Target, a DUF86 domain-containing protein from Bacteroidales: MKDDRPYIDHILQAITKIRKYTENLTREEFENDELIQDAVIRNIEIIGEATKNLSKEFRKIHSNVPWRAMSGMRDKLIHDYVGIDFDVVWETIKEDMPILEDALKDL

Starting minibinder: MKKLSEEKKKEREEAKELFEFAKEPLKEYLEKKYGGDFPNKKEARIAFVFRLMLLRFAVHEAVKKEEFKGLSRKEKLKVIKKNADEMLKEFDQ

Predicted complex (target, then binder):
């Protein structure tokens, strides 16, 4: 039987890293720092892959969550990287990830 | 270069404005669905944040399109909703 806790922990750890890497940056600094951009993208990939590995049982318990949409958004952000929209990435980090991190801690 | 930067800033500001406006109907919908405990109910919070992320993508995709620029606010919000629904359908259907 597959244990889902390691995958939830990986998601939380990736969010924590992203927030740490960007917490003292302005949007302009983020836009001009390819190393930080690459590190953020890497951790977004980790979030998506961990989400794909969550069990069917876990997904059934949390059936109101659009789990496939989360994976699909990673694919849009990462696999269509010609023209990655760093406005979306920045706003997701600053506006959405704190909410996601807090919500996932309660699981 | 300066010109492109200023056009990008306007695009960014419009996207922010439209996202905030479109977020309110989403909050109202989820409040009806989950009752007065939204957004403190944990499943509702997770569902909410994923829908916000989809809405963000839908807004940013829409504002880049030339045909979007001439639309009324009401028409713009319809396009955004369509984009968000299409993204959800593409991945969750």
């Amino acid at each position: 039987m597959k244990d889902d806790r390691p995958y939830i922990d990986h998601i939380l750890q990736a969010i924590t890293k992203i927030r740490k890497y960007t917490e003292n940056l302005t949007r302009e600094e983020f836009e001009n720092d390819e190393l930080i951009q690459d590190a953020v993208i890497r951790n977004i990939e980790i979030i998506g892959e961990a989400t794909k590995n969550l069990s069917k049982e876990f997904r059934k318990i949390h059936s109101n969550v659009p789990w496939r949409a989360m994976s699909g958004m990673r694919d849009k952000l990462i696999h269509d990287y010609v023209g990655i929209d760093f406005d979306v990435v920045w706003e997701t980090i600053k506006e959405d990830m704190p909410i996601l991190e807090d919500a996932l801690k309660d699981l | 270069m300066k010109k492109l930067s200023e056009e990008k800033k306007k695009e960014r500001e419009e996207a922010k404005e439209l996202f905030e406006f479109a977020k309110e109907p989403l909050k109202e919908y989820l409040e009806k669905k989950y009752g007065g405990d939204f957004p403190n109910k944990k499943e509702a919070r997770i569902a909410f944040v994923f829908r916000l992320m989809l809405l963000r993508f839908a807004v940013h995709e829409a504002v880049k399109k030339e045909e979007f620029k001439g639309l009324s606010r009401k028409e713009k919000l319809k396009v955004i909703k369509k984009n968000a629904d299409e993204m959800l359908k593409e991945f969750d259907q």

The site is mostly helical. Target residues V65, P66, M70, M73, L100 and A103 form a nonpolar surface, bordered by acidic E91, D96, D102 and D106 and by a loop bearing H62 and N64. The binder's second helix lies along it, while its first reaches target E31 and D87. No binder here has been made or tested: structures and binding effects are all predicted. Substitutions always name binder residues, and each trial starts from the current lead, initially the starting design.

Trial 1. Binder K42 touches target D106, R45 pairs with D102 and D106, R56 pairs with E91 and D96, and F57 rests on L77 and V88. Do K42H, R45P, R56L and F57M strengthen, weaken or preserve binding?

Prediction: They weaken it greatly, and no reliable complex emerges. Removing positive charges opposite acidic residues probably hurts, and proline may distort the helix.

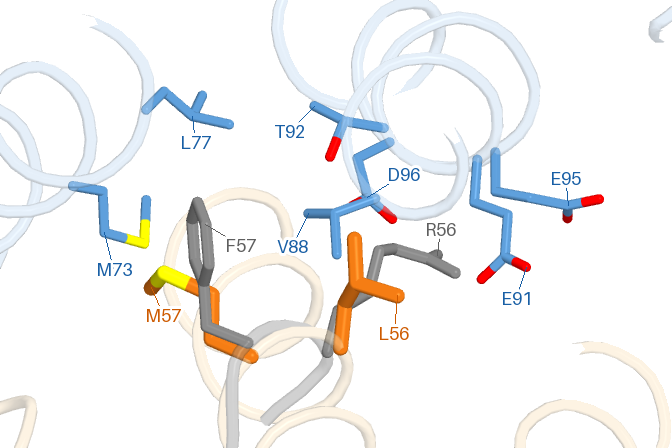
R56L and F57M overlaid on the earlier pose near target V88, E91 and D96, with old side chains gray, new ones orange and target residues blue. The close-ups each come from a single predicted structure, whose polar contacts are dashed; the discussion ignores those that don't recur across predictions.

Trial 2. Binder K8 forms a salt bridge with target D87, and K42 touches D106. Good or bad for binding: K8R with K42T?

Prediction: Good, and this becomes the current lead. R8 pairs with both target E31 and D87, while T42 meets A103, D106 and L107. Arginine's broad charged tip and threonine's methyl group could each contribute.

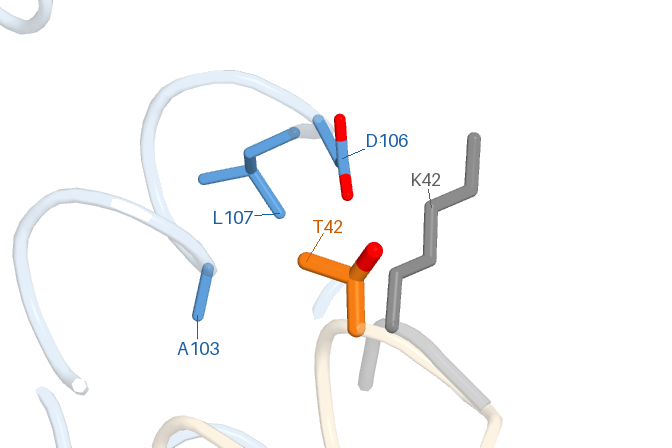
K42T beside target A103, D106 and L107.

Trial 3. Binder F50 sits among target P66, A69, M70 and L100, and F57 now only grazes K76. R56 pairs with target E91 and D96, and K64 with D85. Do F50Y, R56Q, F57Y and K64F improve complementarity?

Prediction: No, binding worsens sharply, with no dependable pose. Likely costs include lost salt bridges and a hydroxyl pushed into nonpolar surroundings at position 50.

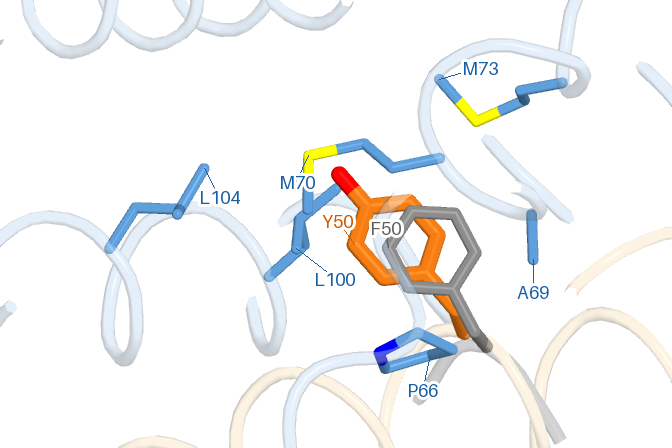
F50Y overlaid on the earlier pose near target P66, M70 and L100.

Trial 4. Binder Y34 hydrogen-bonds to the backbone of target N64, and F91 lies against R68, A69 and K76. What is your best estimate of the effect of Y34F and F91Y?

Prediction: Binding is roughly preserved, and the current lead stays. Both rings keep their neighbours. The hydrogen bond from position 34 disappears, but binder E43 gains one to target N64, perhaps compensating.

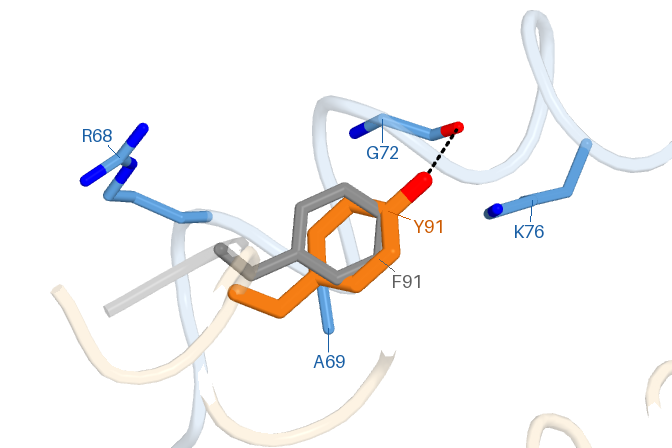
F91Y beside target R68, A69 and K76.

Trial 5. Binder E43 hydrogen-bonds to target H62 and touches N64 and V65, while A47 skims N64 and P66. Are E43L and A47L good or bad for binding?

Prediction: Very bad. L43 touches only target H62, without the hydrogen bond, L47 gains no real contact, and binder I46 loses target L107. The added bulk may keep the helix from settling.

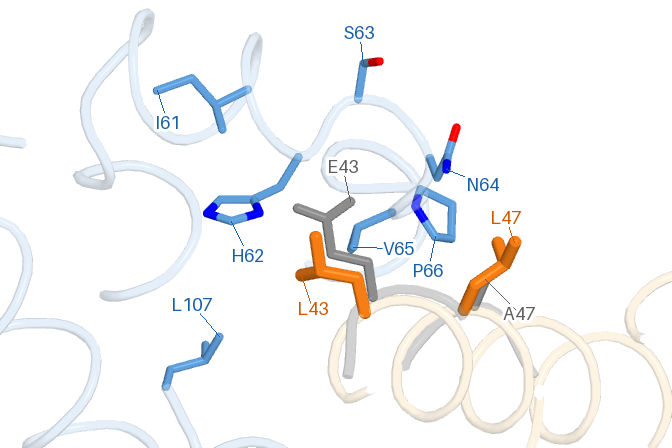
E43L and A47L beside target H62, N64 and P66.

Trial 6. Binder R56 pairs with target E91 and D96, and F91 contacts R68, A69 and K76. Do R56K and F91W make a better fit?

Prediction: No, binding worsens. K56 pairs with target E95 and D96 instead, and W91 loses R68. Charge alone may not replace arginine's reach and geometry, though the larger ring could also be responsible.

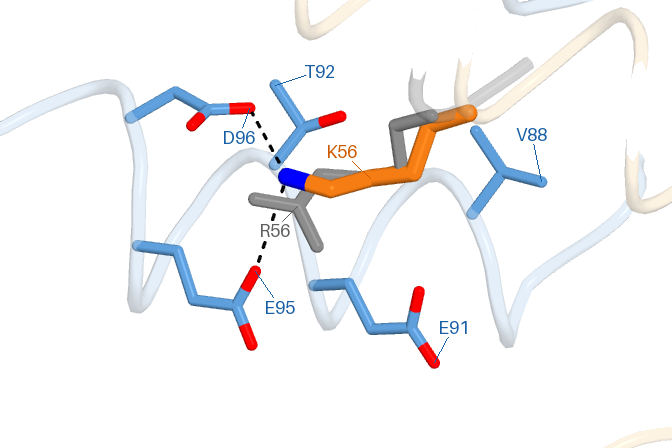
R56K near target E91, E95 and D96.

Trial 7. Binder R8 pairs with target E31 and D87, R45 pairs with D102 and D106, and H60 hydrogen-bonds to E91. Would you expect R8A, R45F and H60L to strengthen, weaken or preserve binding?

Prediction: They weaken it severely, leaving the binder's placement uncertain. Each strips a polar partner from acidic target residues, which plausibly explains the loss.

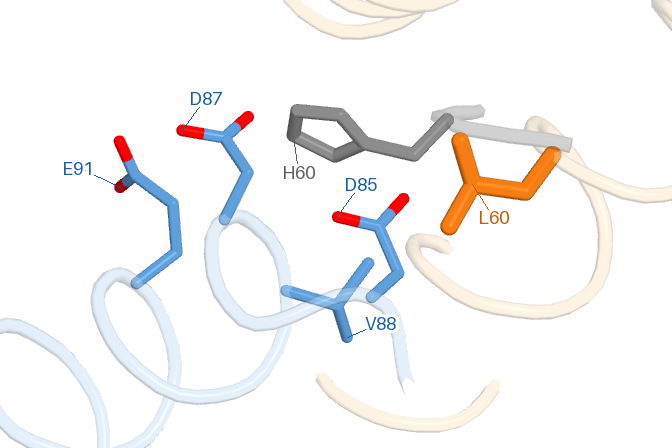
H60L near target V88 and E91.

Trial 8. Binder R8 and R56 hold their salt bridges, to target E31 and D87 and to E91 and D96, while E43 bonds to H62. Good or bad: R8P, E43M and R56W?

Prediction: Bad by a wide margin, with no trustworthy complex. None of the replacements can form a salt bridge, and proline probably strains the first helix.

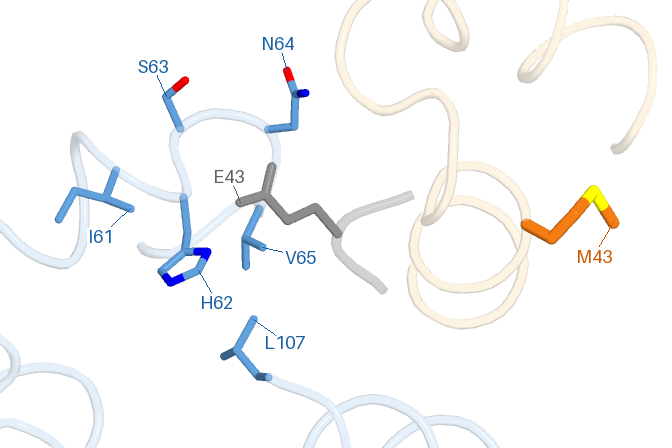
E43M overlaid on the earlier pose near target H62, N64 and V65.

Trial 9. Binder Y34 bonds to target N64, E43 bonds to H62, and M53 contacts M73, T92 and D96. Do Y34T, E43S and M53L improve complementarity?

Prediction: No, binding is essentially unchanged, so the current lead stands. S43 keeps the bond to target H62, L53 retains M73 and T92, and T34 largely withdraws. New hydrogen bonds from binder D37 to target N64 and binder N40 to target I61 may offset the losses.

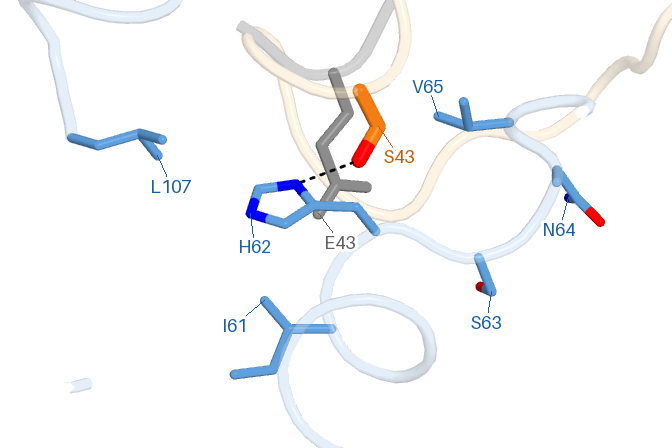
E43S beside target H62 and N64.

Trial 10. Binder E43 bonds to target H62, R45 pairs with D102 and D106, F50 nestles by M70 and L100, and R56 pairs with E91 and D96. How would you estimate the effect of E43Q, R45E, F50M and R56K?

Prediction: Binding weakens greatly. Q43 keeps its hydrogen bond and M50 its neighbours, but K56 loses target E91 and E45 forms no salt bridges. Placing a negative charge opposite target D102 and D106 is a likely cause.

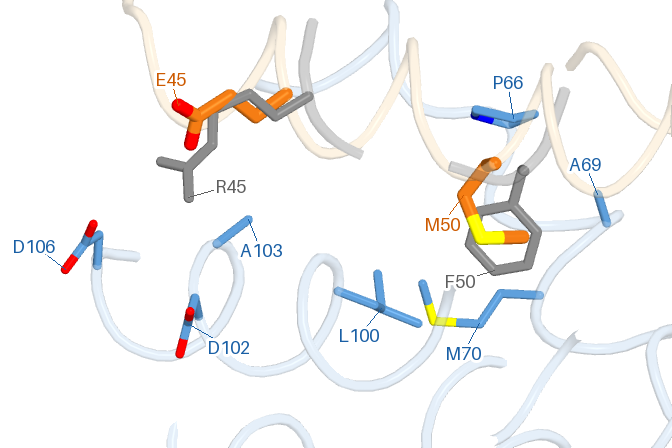
F50M and R45E near target M70, L100, D102 and D106.

Trial 11. Binder R12 pairs with target E31 and D87 but lies near the like-charged R27, and E90 has no lasting contact. Are R12S and E90Y good or bad for binding?

Prediction: Bad. Y90 reaches target R68, but S12 scarcely meets the target, and binder R8 loses its bridge to D87. A looser first helix, the new tyrosine or both could be responsible.

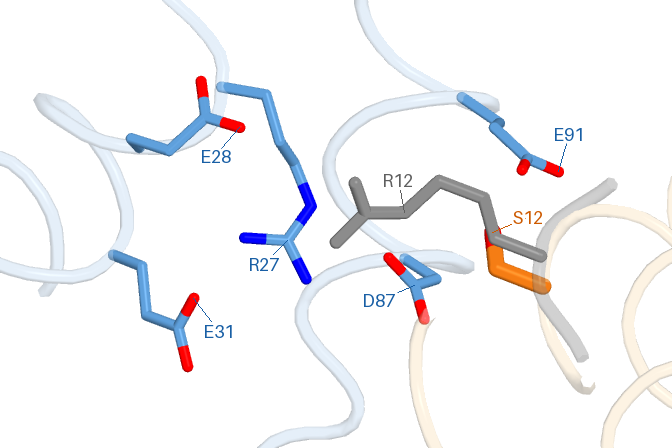
R12S near target R27, E31 and D87.

Trial 12. Binder E43 bonds to target H62, I46 fits against V65, A103 and L107, and R56 pairs with E91 and D96. Do E43F, I46L and R56N improve the fit?

Prediction: No, binding worsens drastically, and no convincing pose is found. Asparagine is short and uncharged, probably a poor stand-in for R56, and leucine's different branching may disturb the packing.

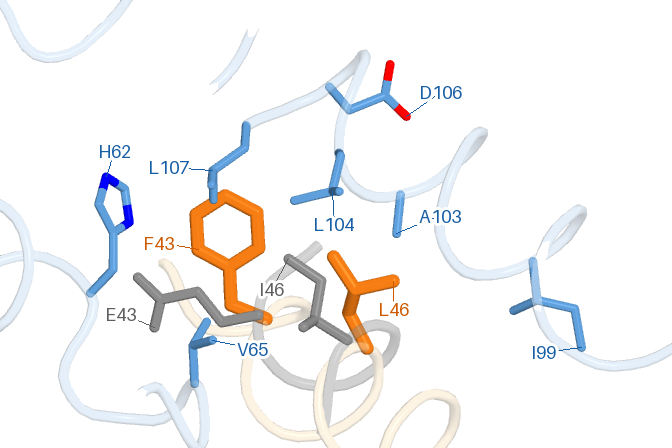
E43F and I46L overlaid on the earlier pose near target H62, V65 and L107.

Trial 13. Binder V49 contacts target D96, I99 and L100, R51 has no consistent partner, and F57 grazes K76. Do V49A, R51F and F57A strengthen, weaken or preserve binding?

Prediction: They strengthen it, and all three enter the current lead. A49 keeps target I99 and L100, F51 lies against P66, and A57 remains marginal. Binder I46 gains target L104 and M53 gains L77, although R45 loses D102. Smaller side chains may let the helix reseat while the new ring covers nonpolar surface.

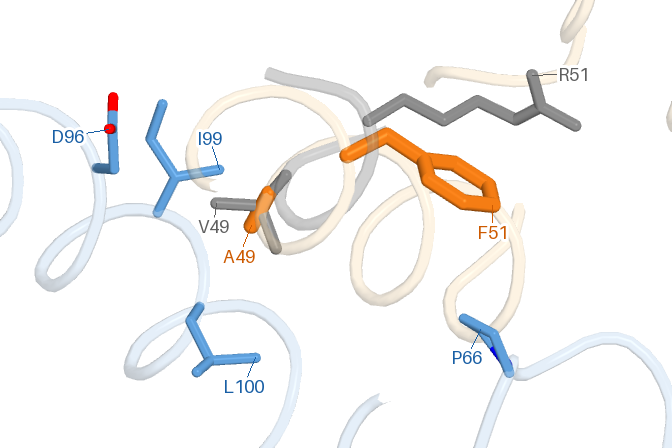
V49A and R51F near target P66, I99 and L100.

Trial 14. Binder L52 brushes target D96 and I99, and F91 now contacts only A69. Good or bad: L52S with F91Y?

Prediction: Neither, and the current lead is kept. S52 stays peripheral and Y91 adds target R68. Small gains and losses elsewhere appear to balance.

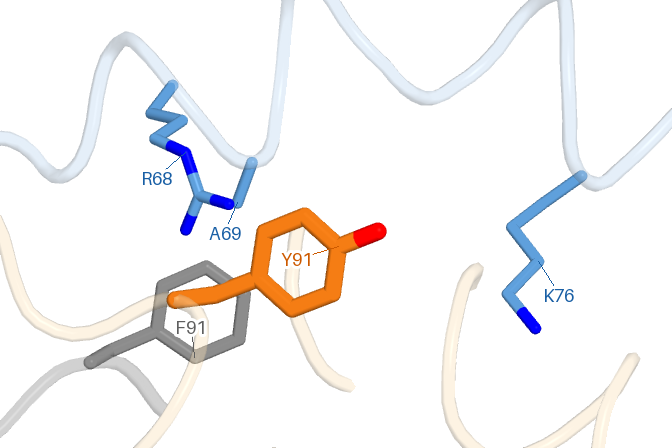
F91Y near target R68 and A69.

Trial 15. Binder I46 contacts target V65, M70, A103, L104 and L107, and A47 rests on P66. Do I46M and A47I improve complementarity?

Prediction: No, binding worsens greatly. I47 adds target N64 and V65, but M46 loses M70, and binder F50 slips off A69 and M73. As in trial 5, enlarging position 47 may displace the helix despite the contacts it can offer.

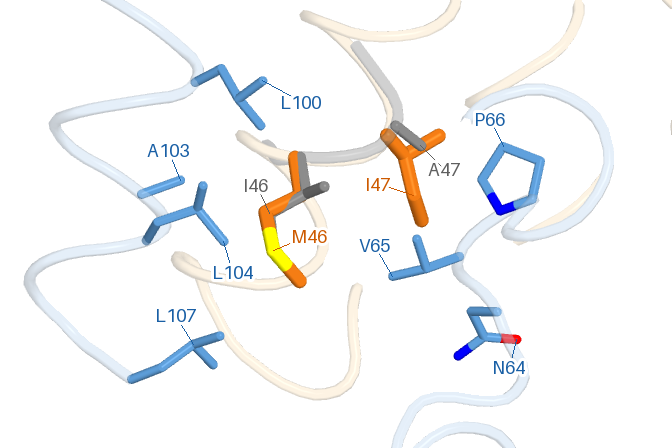
I46M and A47I near target V65, P66 and L104.

Trial 16. Binder K2 has no regular target contact, R12 pairs with target E31 and D87, E43 bonds to H62 and N64, and R45 pairs with D106. What is your estimate for K2F, R12T, E43F and R45K?

Prediction: Binding is about preserved, leaving the current lead in place. F2 stays free, T12 hydrogen-bonds to target D87, and K45 touches A103 without a salt bridge. F43 meets target F58, H62, W67 and L107, so aromatic packing may make up for lost polar bonds.

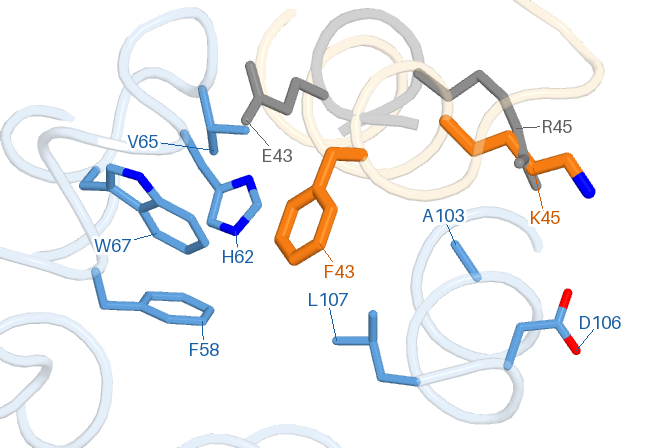
E43F and R45K near target F58, H62, W67 and A103.

Trial 17. Binder loop residues L4 and P39 make no lasting target contact, F50 touches target A69, M70 and M73, and F91 touches A69. Are L4M, P39E, F50L and F91Y good or bad for binding?

Prediction: Good, and all four join the current lead. M4 and E39 stay off the interface. L50 trades target M73 for L100, Y91 spreads across R68, A69, G72 and K76, and binder F51 and L54 gain target A69. F91Y appeared in two neutral trials, so leucine's compact fit may matter, but no substitution is isolated.

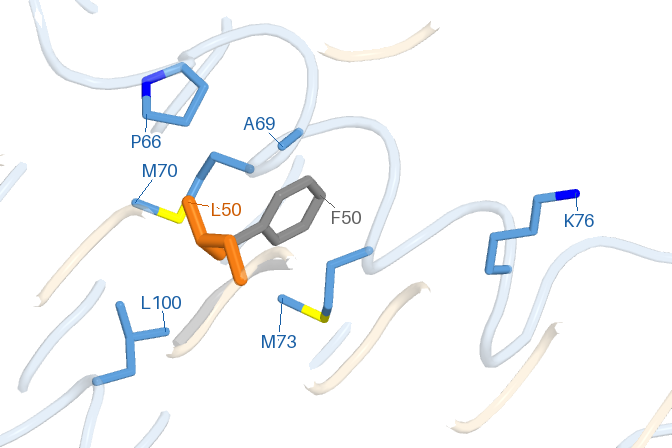
F50L among target A69, M70 and L100.

Trial 18. Binder R12 pairs with target E31 and D87, E14 has no steady partner, L52 brushes D96 and I99, and Q93 touches R68. Do R12I, E14D, L52S and Q93N make a better fit?

Prediction: No, binding is about the same, and the current lead remains. I12 touches target D87, N93 bonds to the backbone of S63, and D14 and S52 contribute little. Binder E43 also loses its hydrogen bonds, so the contacts do not readily explain the even result.

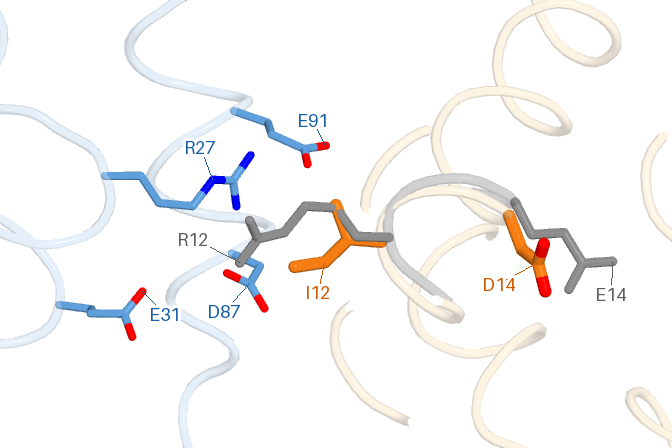
R12I and E14D near target R27, E31, D87 and E91.

The best design comes from trial 17 and carries L4M, K8R, P39E, K42T, V49A, F50L, R51F, F57A and F91Y. It is predicted to bind far better than the start, with a confidently modelled interface.

Final sequence: MKKMSEERKKEREEAKELFEFAKEPLKEYLEKKYGGDFENKTEARIAFALFLMLLRAAVHEAVKKEEFKGLSRKEKLKVIKKNADEMLKEYDQ

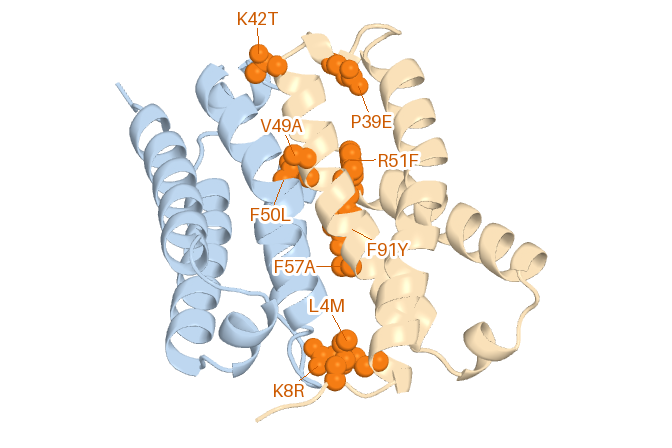
The final complex, with the target pale blue, the binder pale orange and side chains that differ from the start as orange spheres.

For this target, the predictions favor a closely fitted nonpolar helix face bordered by positive charges. Binder I46, L50 and M53 cover the target surface around V65, M70, M73 and L100. Alanine suits binder positions 47, 49 and 57, while aromatic rings at 51 and 91 cover target P66 and A69.

At the edges, they favor binder R56 against target E91 and D96, a positive residue at 45 near D102 and D106, and R8 against E31 and D87, with compact T42 beside L107. Binder positions 12, 34, 43 and 52 appear more tolerant. Avoid replacing R56 or I46, enlarging A47, reversing the charge at 45 or putting proline in the contacting helices. Each accompanied a predicted loss, though always alongside other substitutions, so the individual effects remain inferences.